Designing a minibinder for a Bradyrhizobium AlpA family phage regulatory protein

The binder covers a mixed surface on its target, an AlpA family phage regulatory protein from Bradyrhizobium. Helices present proline, valine and tryptophan alongside charged side chains, and neighbouring loops and strands complete the site.

Target sequence: MIEASEHVEDELAKSASTKSGPRRMLNEAQVLAIVPVSPVTLWRMEKTGRFPRGSVITPNRKVWFEDEVIAWQNEINGRARGRPNHPSGSKS

Starting minibinder, 86 residues: PPPGFKKINGGYSEEVQDEILDLAFEEFKKRFKEKGIPVDHEYEAKYLWLLIVEEFGKEYGLTDKETDRLFERLTRKAKKYIKSLQ

Predicted structure:
Amino acid sequence: MIEASEHVEDELAKSASTKSGPRRMLNEAQVLAIVPVSPVTLWRMEKTGRFPRGSVITPNRKVWFEDEVIAWQNEINGRARGRPNHPSGSKS
Amino acid sequence: PPPGFKKINGGYSEEVQDEILDLAFEEFKKRFKEKGIPVDHEYEAKYLWLLIVEEFGKEYGLTDKETDRLFERLTRKAKKYIKSLQ
Repeated sequence: MIEASEHVEDELAKSASTKSGPRRMLNEAQVLAIVPVSPVTLWRMEKTGRFPRGSVITPNRKVWFEDEVIAWQNEINGRARGRPNHPSGSKS
Repeated sequence: PPPGFKKINGGYSEEVQDEILDLAFEEFKKRFKEKGIPVDHEYEAKYLWLLIVEEFGKEYGLTDKETDRLFERLTRKAKKYIKSLQ
């Protein structure tokens, strides 16, 4: 019977589609509350591609998508655990 | 780093950090006027003082802690300056 199979797929599709709503945007203060670094460090990370790029949506507003910040946290957490010794070797 | 600016225990003294701040603030005011940044465009101005903090951090060999402190202090002075123009 395809009714039971259709029922299961309907619930999976509903679960998937409920994740597709509008994306939350965060301002700098909200990002720094989630990512405990200095504003200068955040700016450097953004400029060097080590953090998601923000968007200046007005001359007074810079925002980041929350889902991108979360994805970055998950990525950097996995990578950072392999580096117990963390010397500052950046030369620029 | 400029002559006369000596590091102590890997960092600058409070007096030297004050001088660096004064120089960075004068540079901010100069570039802010030269670029014609509108006084209500806060993120354009903030991008400018972030750039100046980074440039001064490199020129004077500031530690991360000194750079963060310079940024915090310059932010206060820049915001007050811009507000005084409104």

All structures and binding outcomes here are computed predictions, not measurements. Each candidate is made from the running best and compared with it, and its substitutions carry forward only if it takes over.

1. Problem: If the binder carried H41E/E54Q, would its predicted binding get stronger? Solution: No, it would weaken greatly. In the starting binder, loop residue His41 rests against target Pro59, while Glu54 in helix 2 touches target Trp43 and forms a salt bridge with target Arg44. The candidate cannot be placed reliably on the target, so its contacts are unknown, and neither substitution can be blamed alone.

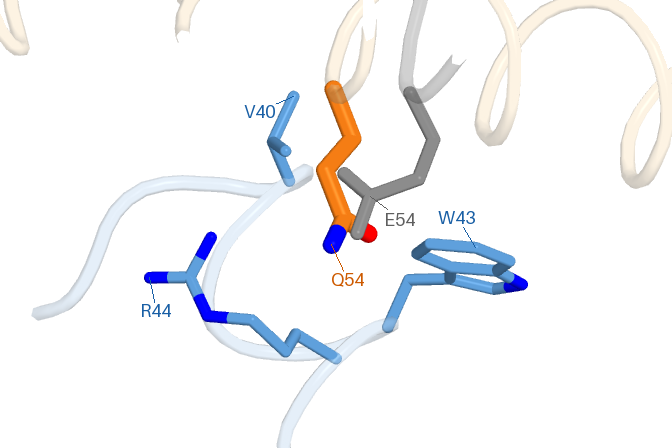
E54Q near target Val40, Trp43 and Arg44, with the old side chain gray, the new one orange and target residues blue. These views use one predicted model apiece and draw its polar contacts as dashes; the description keeps to bonds found in a majority of the models.

2. Problem: Should L50F/E54D be avoided? Solution: No, it boosts predicted binding and becomes the running best. In binder helix 2, Phe50 keeps leucine's contacts with target Val40 and Trp43 and also reaches Pro39. The shorter binder Asp54 stops packing against target Arg44 but retains the salt bridge. Either substitution, or both, could supply the gain.

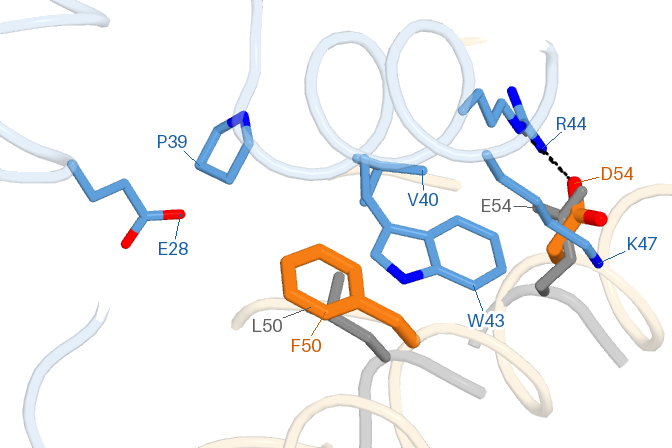
L50F/E54D with target Glu28, Pro39, Val40, Trp43, Arg44 and Lys47.

3. Problem: Characterise the effect of E42Y on binding. Solution: Favourable: predicted binding improves, and the substitution carries forward. Glu42, in binder helix 2, only grazes target Pro59 and Asn60. Tyr42 makes backbone hydrogen bonds with both and lies against Asn60, which may seat the helix more firmly on this target loop.

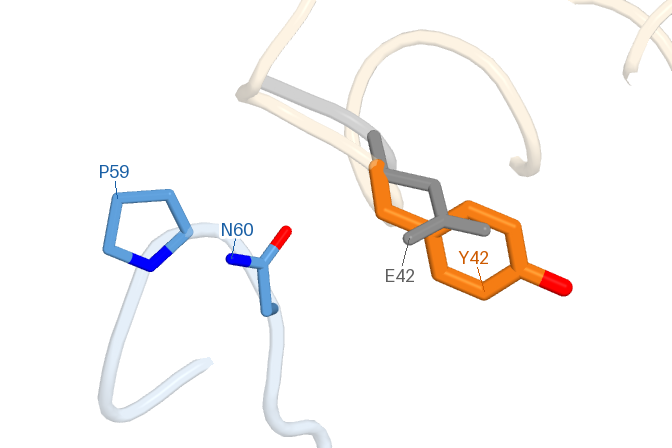
E42Y with target Pro59 and Asn60.

4. Problem: Would L51E/D54E strengthen binding? Solution: No, binding is predicted to weaken instead. In binder helix 2, Glu51 meets target Trp43, which Leu51 hardly reaches. Binder Glu54 keeps the salt bridge to target Arg44 and adds packing there, while binder Tyr47 gains a hydrogen bond to target Lys62. These added contacts do not explain the loss.

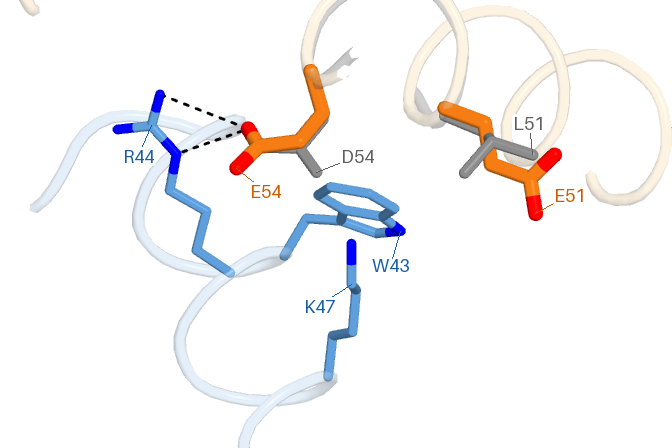
L51E/D54E with target Trp43, Arg44 and Lys47.

5. Problem: Should H41Q/T67D be avoided? Solution: Yes, predicted binding drops sharply. In binder helix 3, Asp67 forms a salt bridge with target Arg44, which Thr67 only brushes. However, binder Gln41 nearly loses histidine's contact with target Pro59, and binder Tyr42 loses its backbone hydrogen bond to target Asn60. Loosening at this loop may outweigh the new bridge, though the substitutions are not separated.

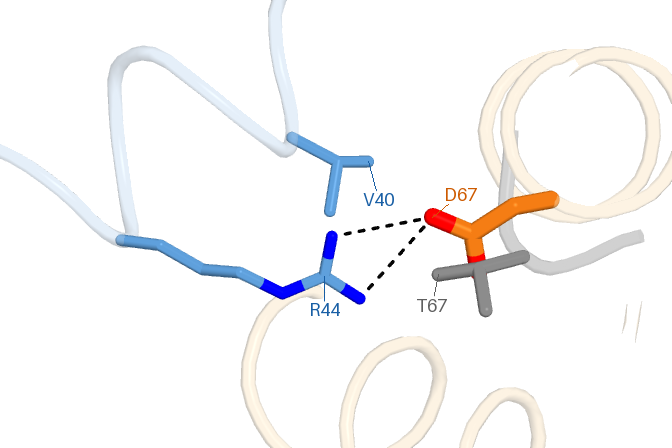
T67D with target Val40 and Arg44.

6. Problem: Characterise the effect of L51E alone. Solution: Neutral: predicted binding is essentially unaltered, so leucine stays. Binder Glu51 settles against target Trp43, and binder Tyr47 picks up target Val56 and Lys62, without evident benefit. This suggests that D54E causes the loss in candidate 4, at least alongside L51E.

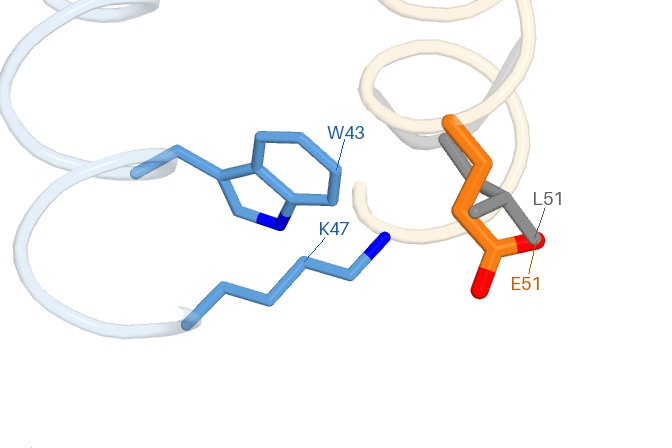
L51E with target Trp43 and Lys47.

7. Problem: If the binder carried L51F, would its predicted binding get stronger? Solution: No, it would weaken. Binder Phe51 engages target Trp43 more than leucine does, while binder Tyr47 leaves that tryptophan and gains target Val56 and Lys62. The new ring may crowd out its neighbour.

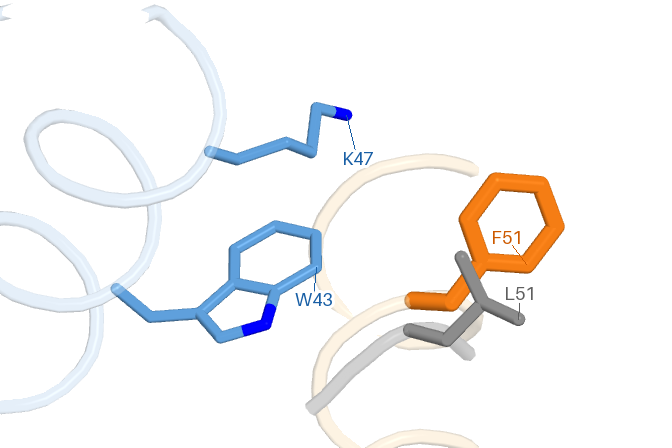
L51F with target Trp43 and Lys47.

8. Problem: Should K46F be avoided? Solution: Yes, modelled binding falls steeply. Lys46 in binder helix 2 forms a salt bridge with target Glu28, which uncharged phenylalanine cannot do. Losing that pairing is a plausible cause, but the candidate yields no dependable bound structure to inspect.

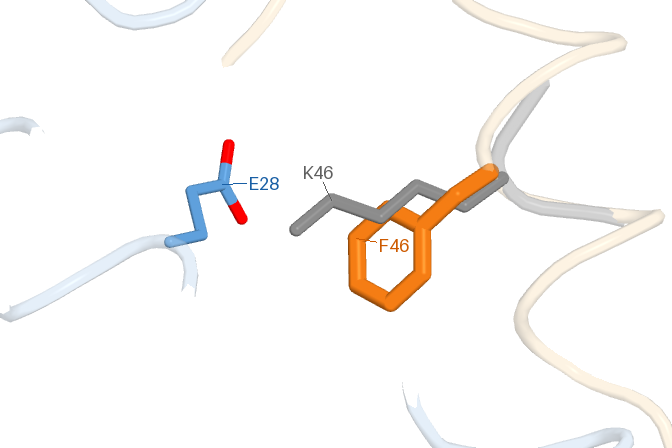
K46F laid onto the earlier design's pose, with target Glu28.

9. Problem: Characterise the effect of H41W. Solution: Unfavourable: predicted binding suffers badly. Tryptophan in this binder loop rests on target Pro59 as histidine does, so the contacts leave the loss unexplained. Histidine's particular size and polarity may matter.

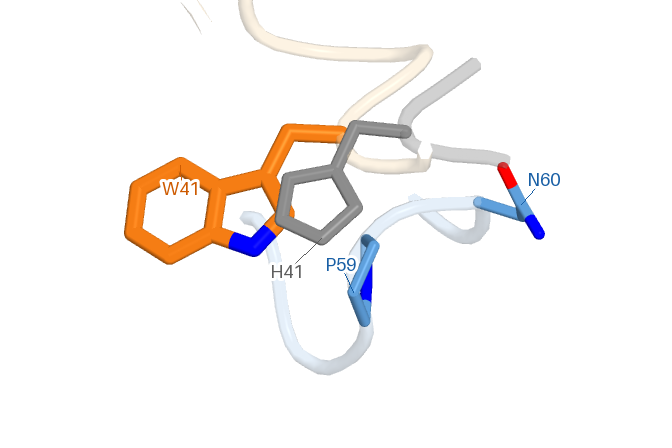
H41W with target Pro59 and Asn60.

10. Problem: Would Y47H/F50M strengthen binding? Solution: No, predicted binding stays about the same, and neither substitution is kept. Binder His47 preserves tyrosine's contact with target Trp43, while binder Met50 holds target Val40 and Trp43 but loses Pro39. Both may be tolerated, or their effects may cancel.

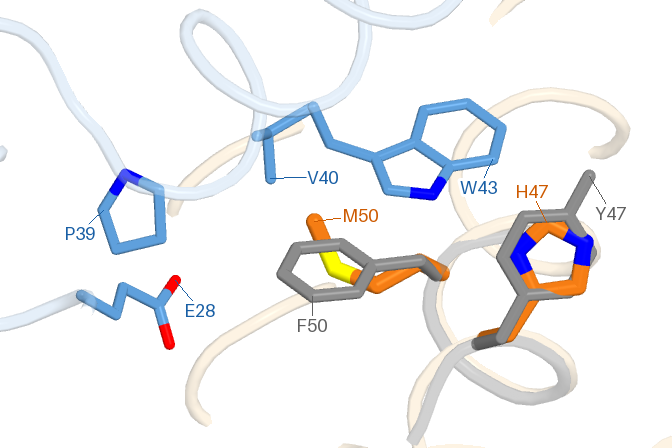
Y47H/F50M with target Glu28, Pro39, Val40 and Trp43.

11. Problem: Should Y47D be avoided? Solution: No, it boosts predicted binding and joins the running best. Tyr47 in binder helix 2 simply leans on target Trp43, whereas Asp47 hydrogen-bonds to it and forms a salt bridge with target Lys47. A carboxylate suits both an indole NH and a lysine's positive charge, which apparently outweighs binder Asp54 losing its own bridge to that lysine.

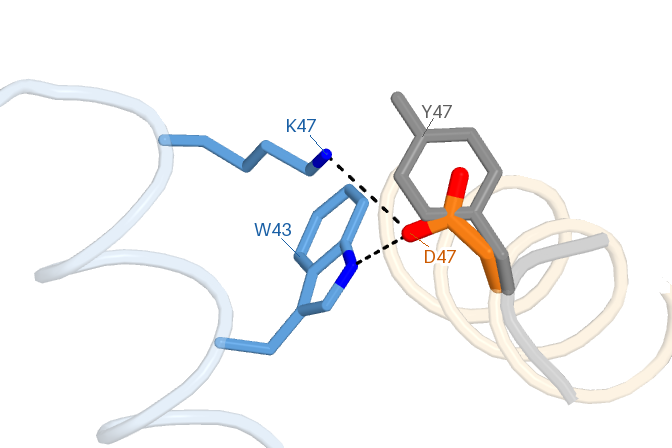
Y47D with target Trp43 and Lys47.

12. Problem: Characterise the effect of F71L. Solution: Unfavourable: computed binding suffers. In binder helix 3, Phe71 and Leu71 both contact target Pro39 and Val40. The unchanged partners offer no explanation, though the broader ring may cover this hydrophobic patch better.

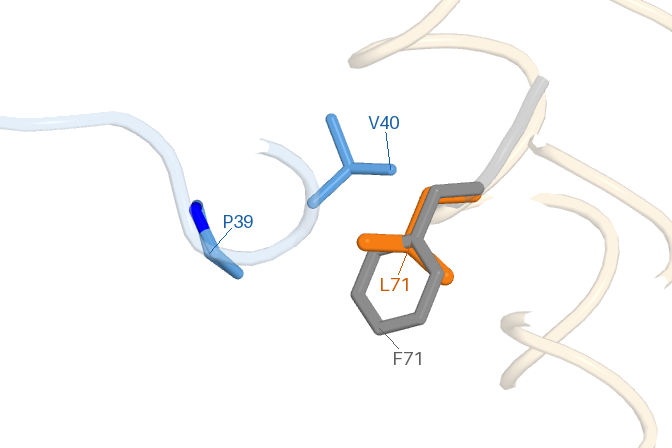
F71L with target Pro39 and Val40.

13. Problem: If the binder carried H41Y/D47Y, would its predicted binding get stronger? Solution: No, it would weaken instead. Binder Tyr41 maintains contact with target Pro59, while binder Tyr47 trades the hydrogen bond to target Trp43 and the bridge to target Lys47 for packing on the tryptophan. Undoing candidate 11 probably contributes, and the share due to H41Y is unknown.

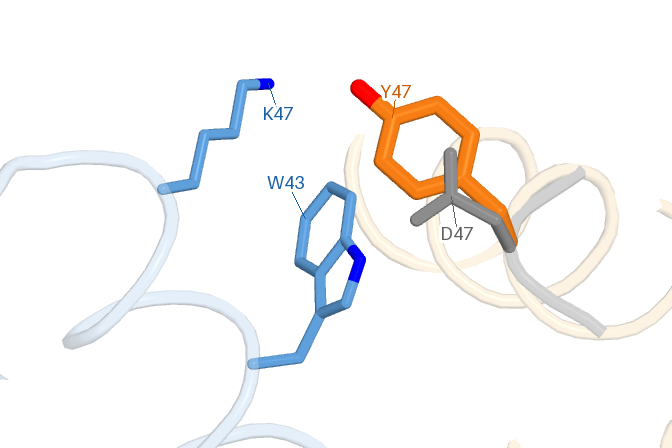
D47Y with target Trp43 and Lys47.

14. Problem: Should D47E be avoided? Solution: Not necessarily; it is predicted to be neutral, and aspartate stays. Binder Glu47 keeps the hydrogen bond to target Trp43 and the bridge to target Lys47, adding packing against the tryptophan. The carboxylate seems to matter more than side-chain length here.

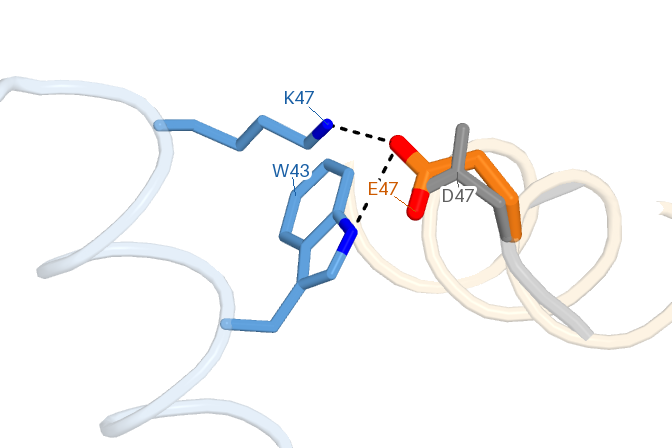
D47E with target Trp43 and Lys47.

15. Problem: Characterise the effect of F50Y/L51Q. Solution: Unfavourable: predicted binding suffers severely. Binder Tyr50 gains a hydrogen bond to target Glu28 but loses target Val40, while binder Gln51 touches target Trp43 as leucine now does. Added polarity beside hydrophobic residues may be costly, but neither substitution is isolated.

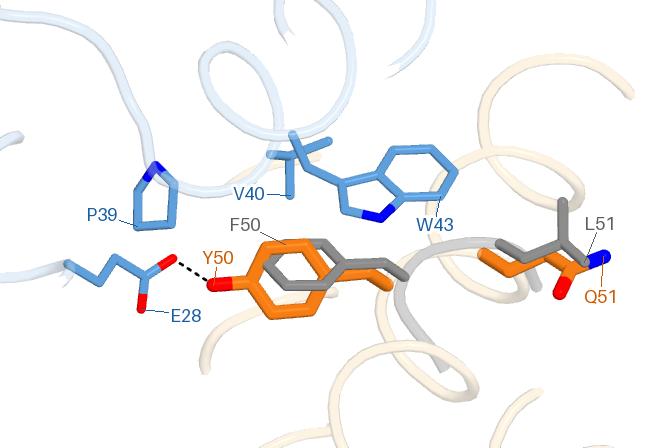
F50Y/L51Q with target Glu28, Pro39, Val40 and Trp43.

16. Problem: Would F50H strengthen binding? Solution: No, modelled binding stays about the same, so phenylalanine remains. Binder His50 keeps target Trp43 but gives up Pro39 and Val40, suggesting that this position can do without the wider reach.

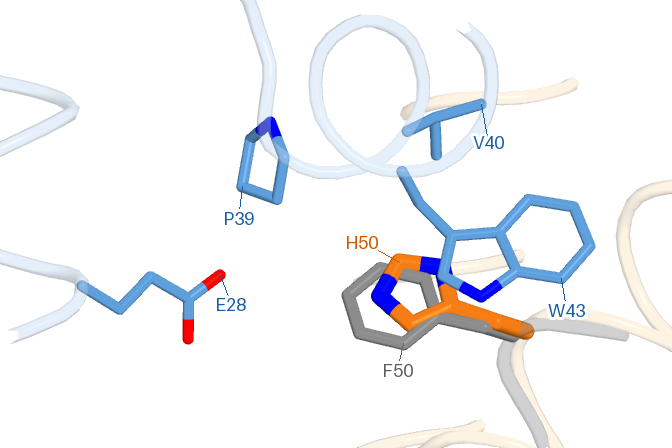
F50H with target Glu28, Pro39, Val40 and Trp43.

The overall best is candidate 11, which carries E42Y/Y47D/L50F/E54D and is predicted to bind far better than the starting design.

Final sequence: PPPGFKKINGGYSEEVQDEILDLAFEEFKKRFKEKGIPVDHYYEAKDLWFLIVDEFGKEYGLTDKETDRLFERLTRKAKKYIKSLQ

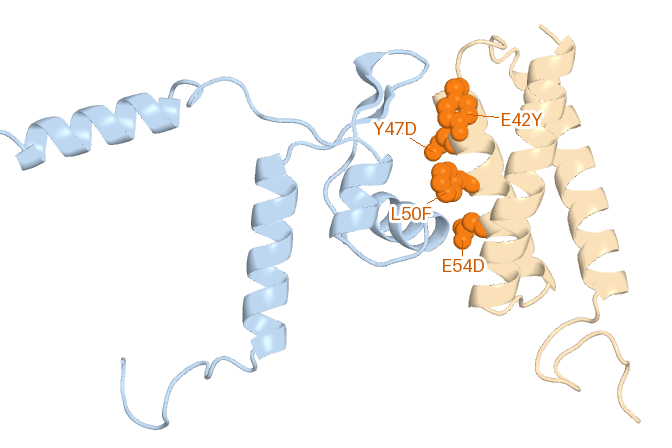
The final complex, with the target pale blue, the binder pale orange and side chains that differ from the start as orange spheres.

At the target's Pro59 and Asn60 loop, the predictions favour binder His41 and Tyr42, beside binder Tyr43, which also forms a backbone hydrogen bond there. Along binder helix 2 they favour complementary charges: Lys46 for target Glu28, aspartate or glutamate at 47 for target Trp43 and Lys47, and probably the shorter aspartate at 54 for target Arg44. The target's hydrophobic patch is best served by binder Phe71 over target Pro39 and Val40, with phenylalanine or histidine at binder position 50 against target Trp43.

The predictions argue against H41W, K46F, L51F and F71L, and against the pairs H41E/E54Q, H41Q/T67D, H41Y/D47Y, L51E/D54E and F50Y/L51Q. Several of these add contacts yet fare worse, so a new contact is worth weighing against whatever it displaces.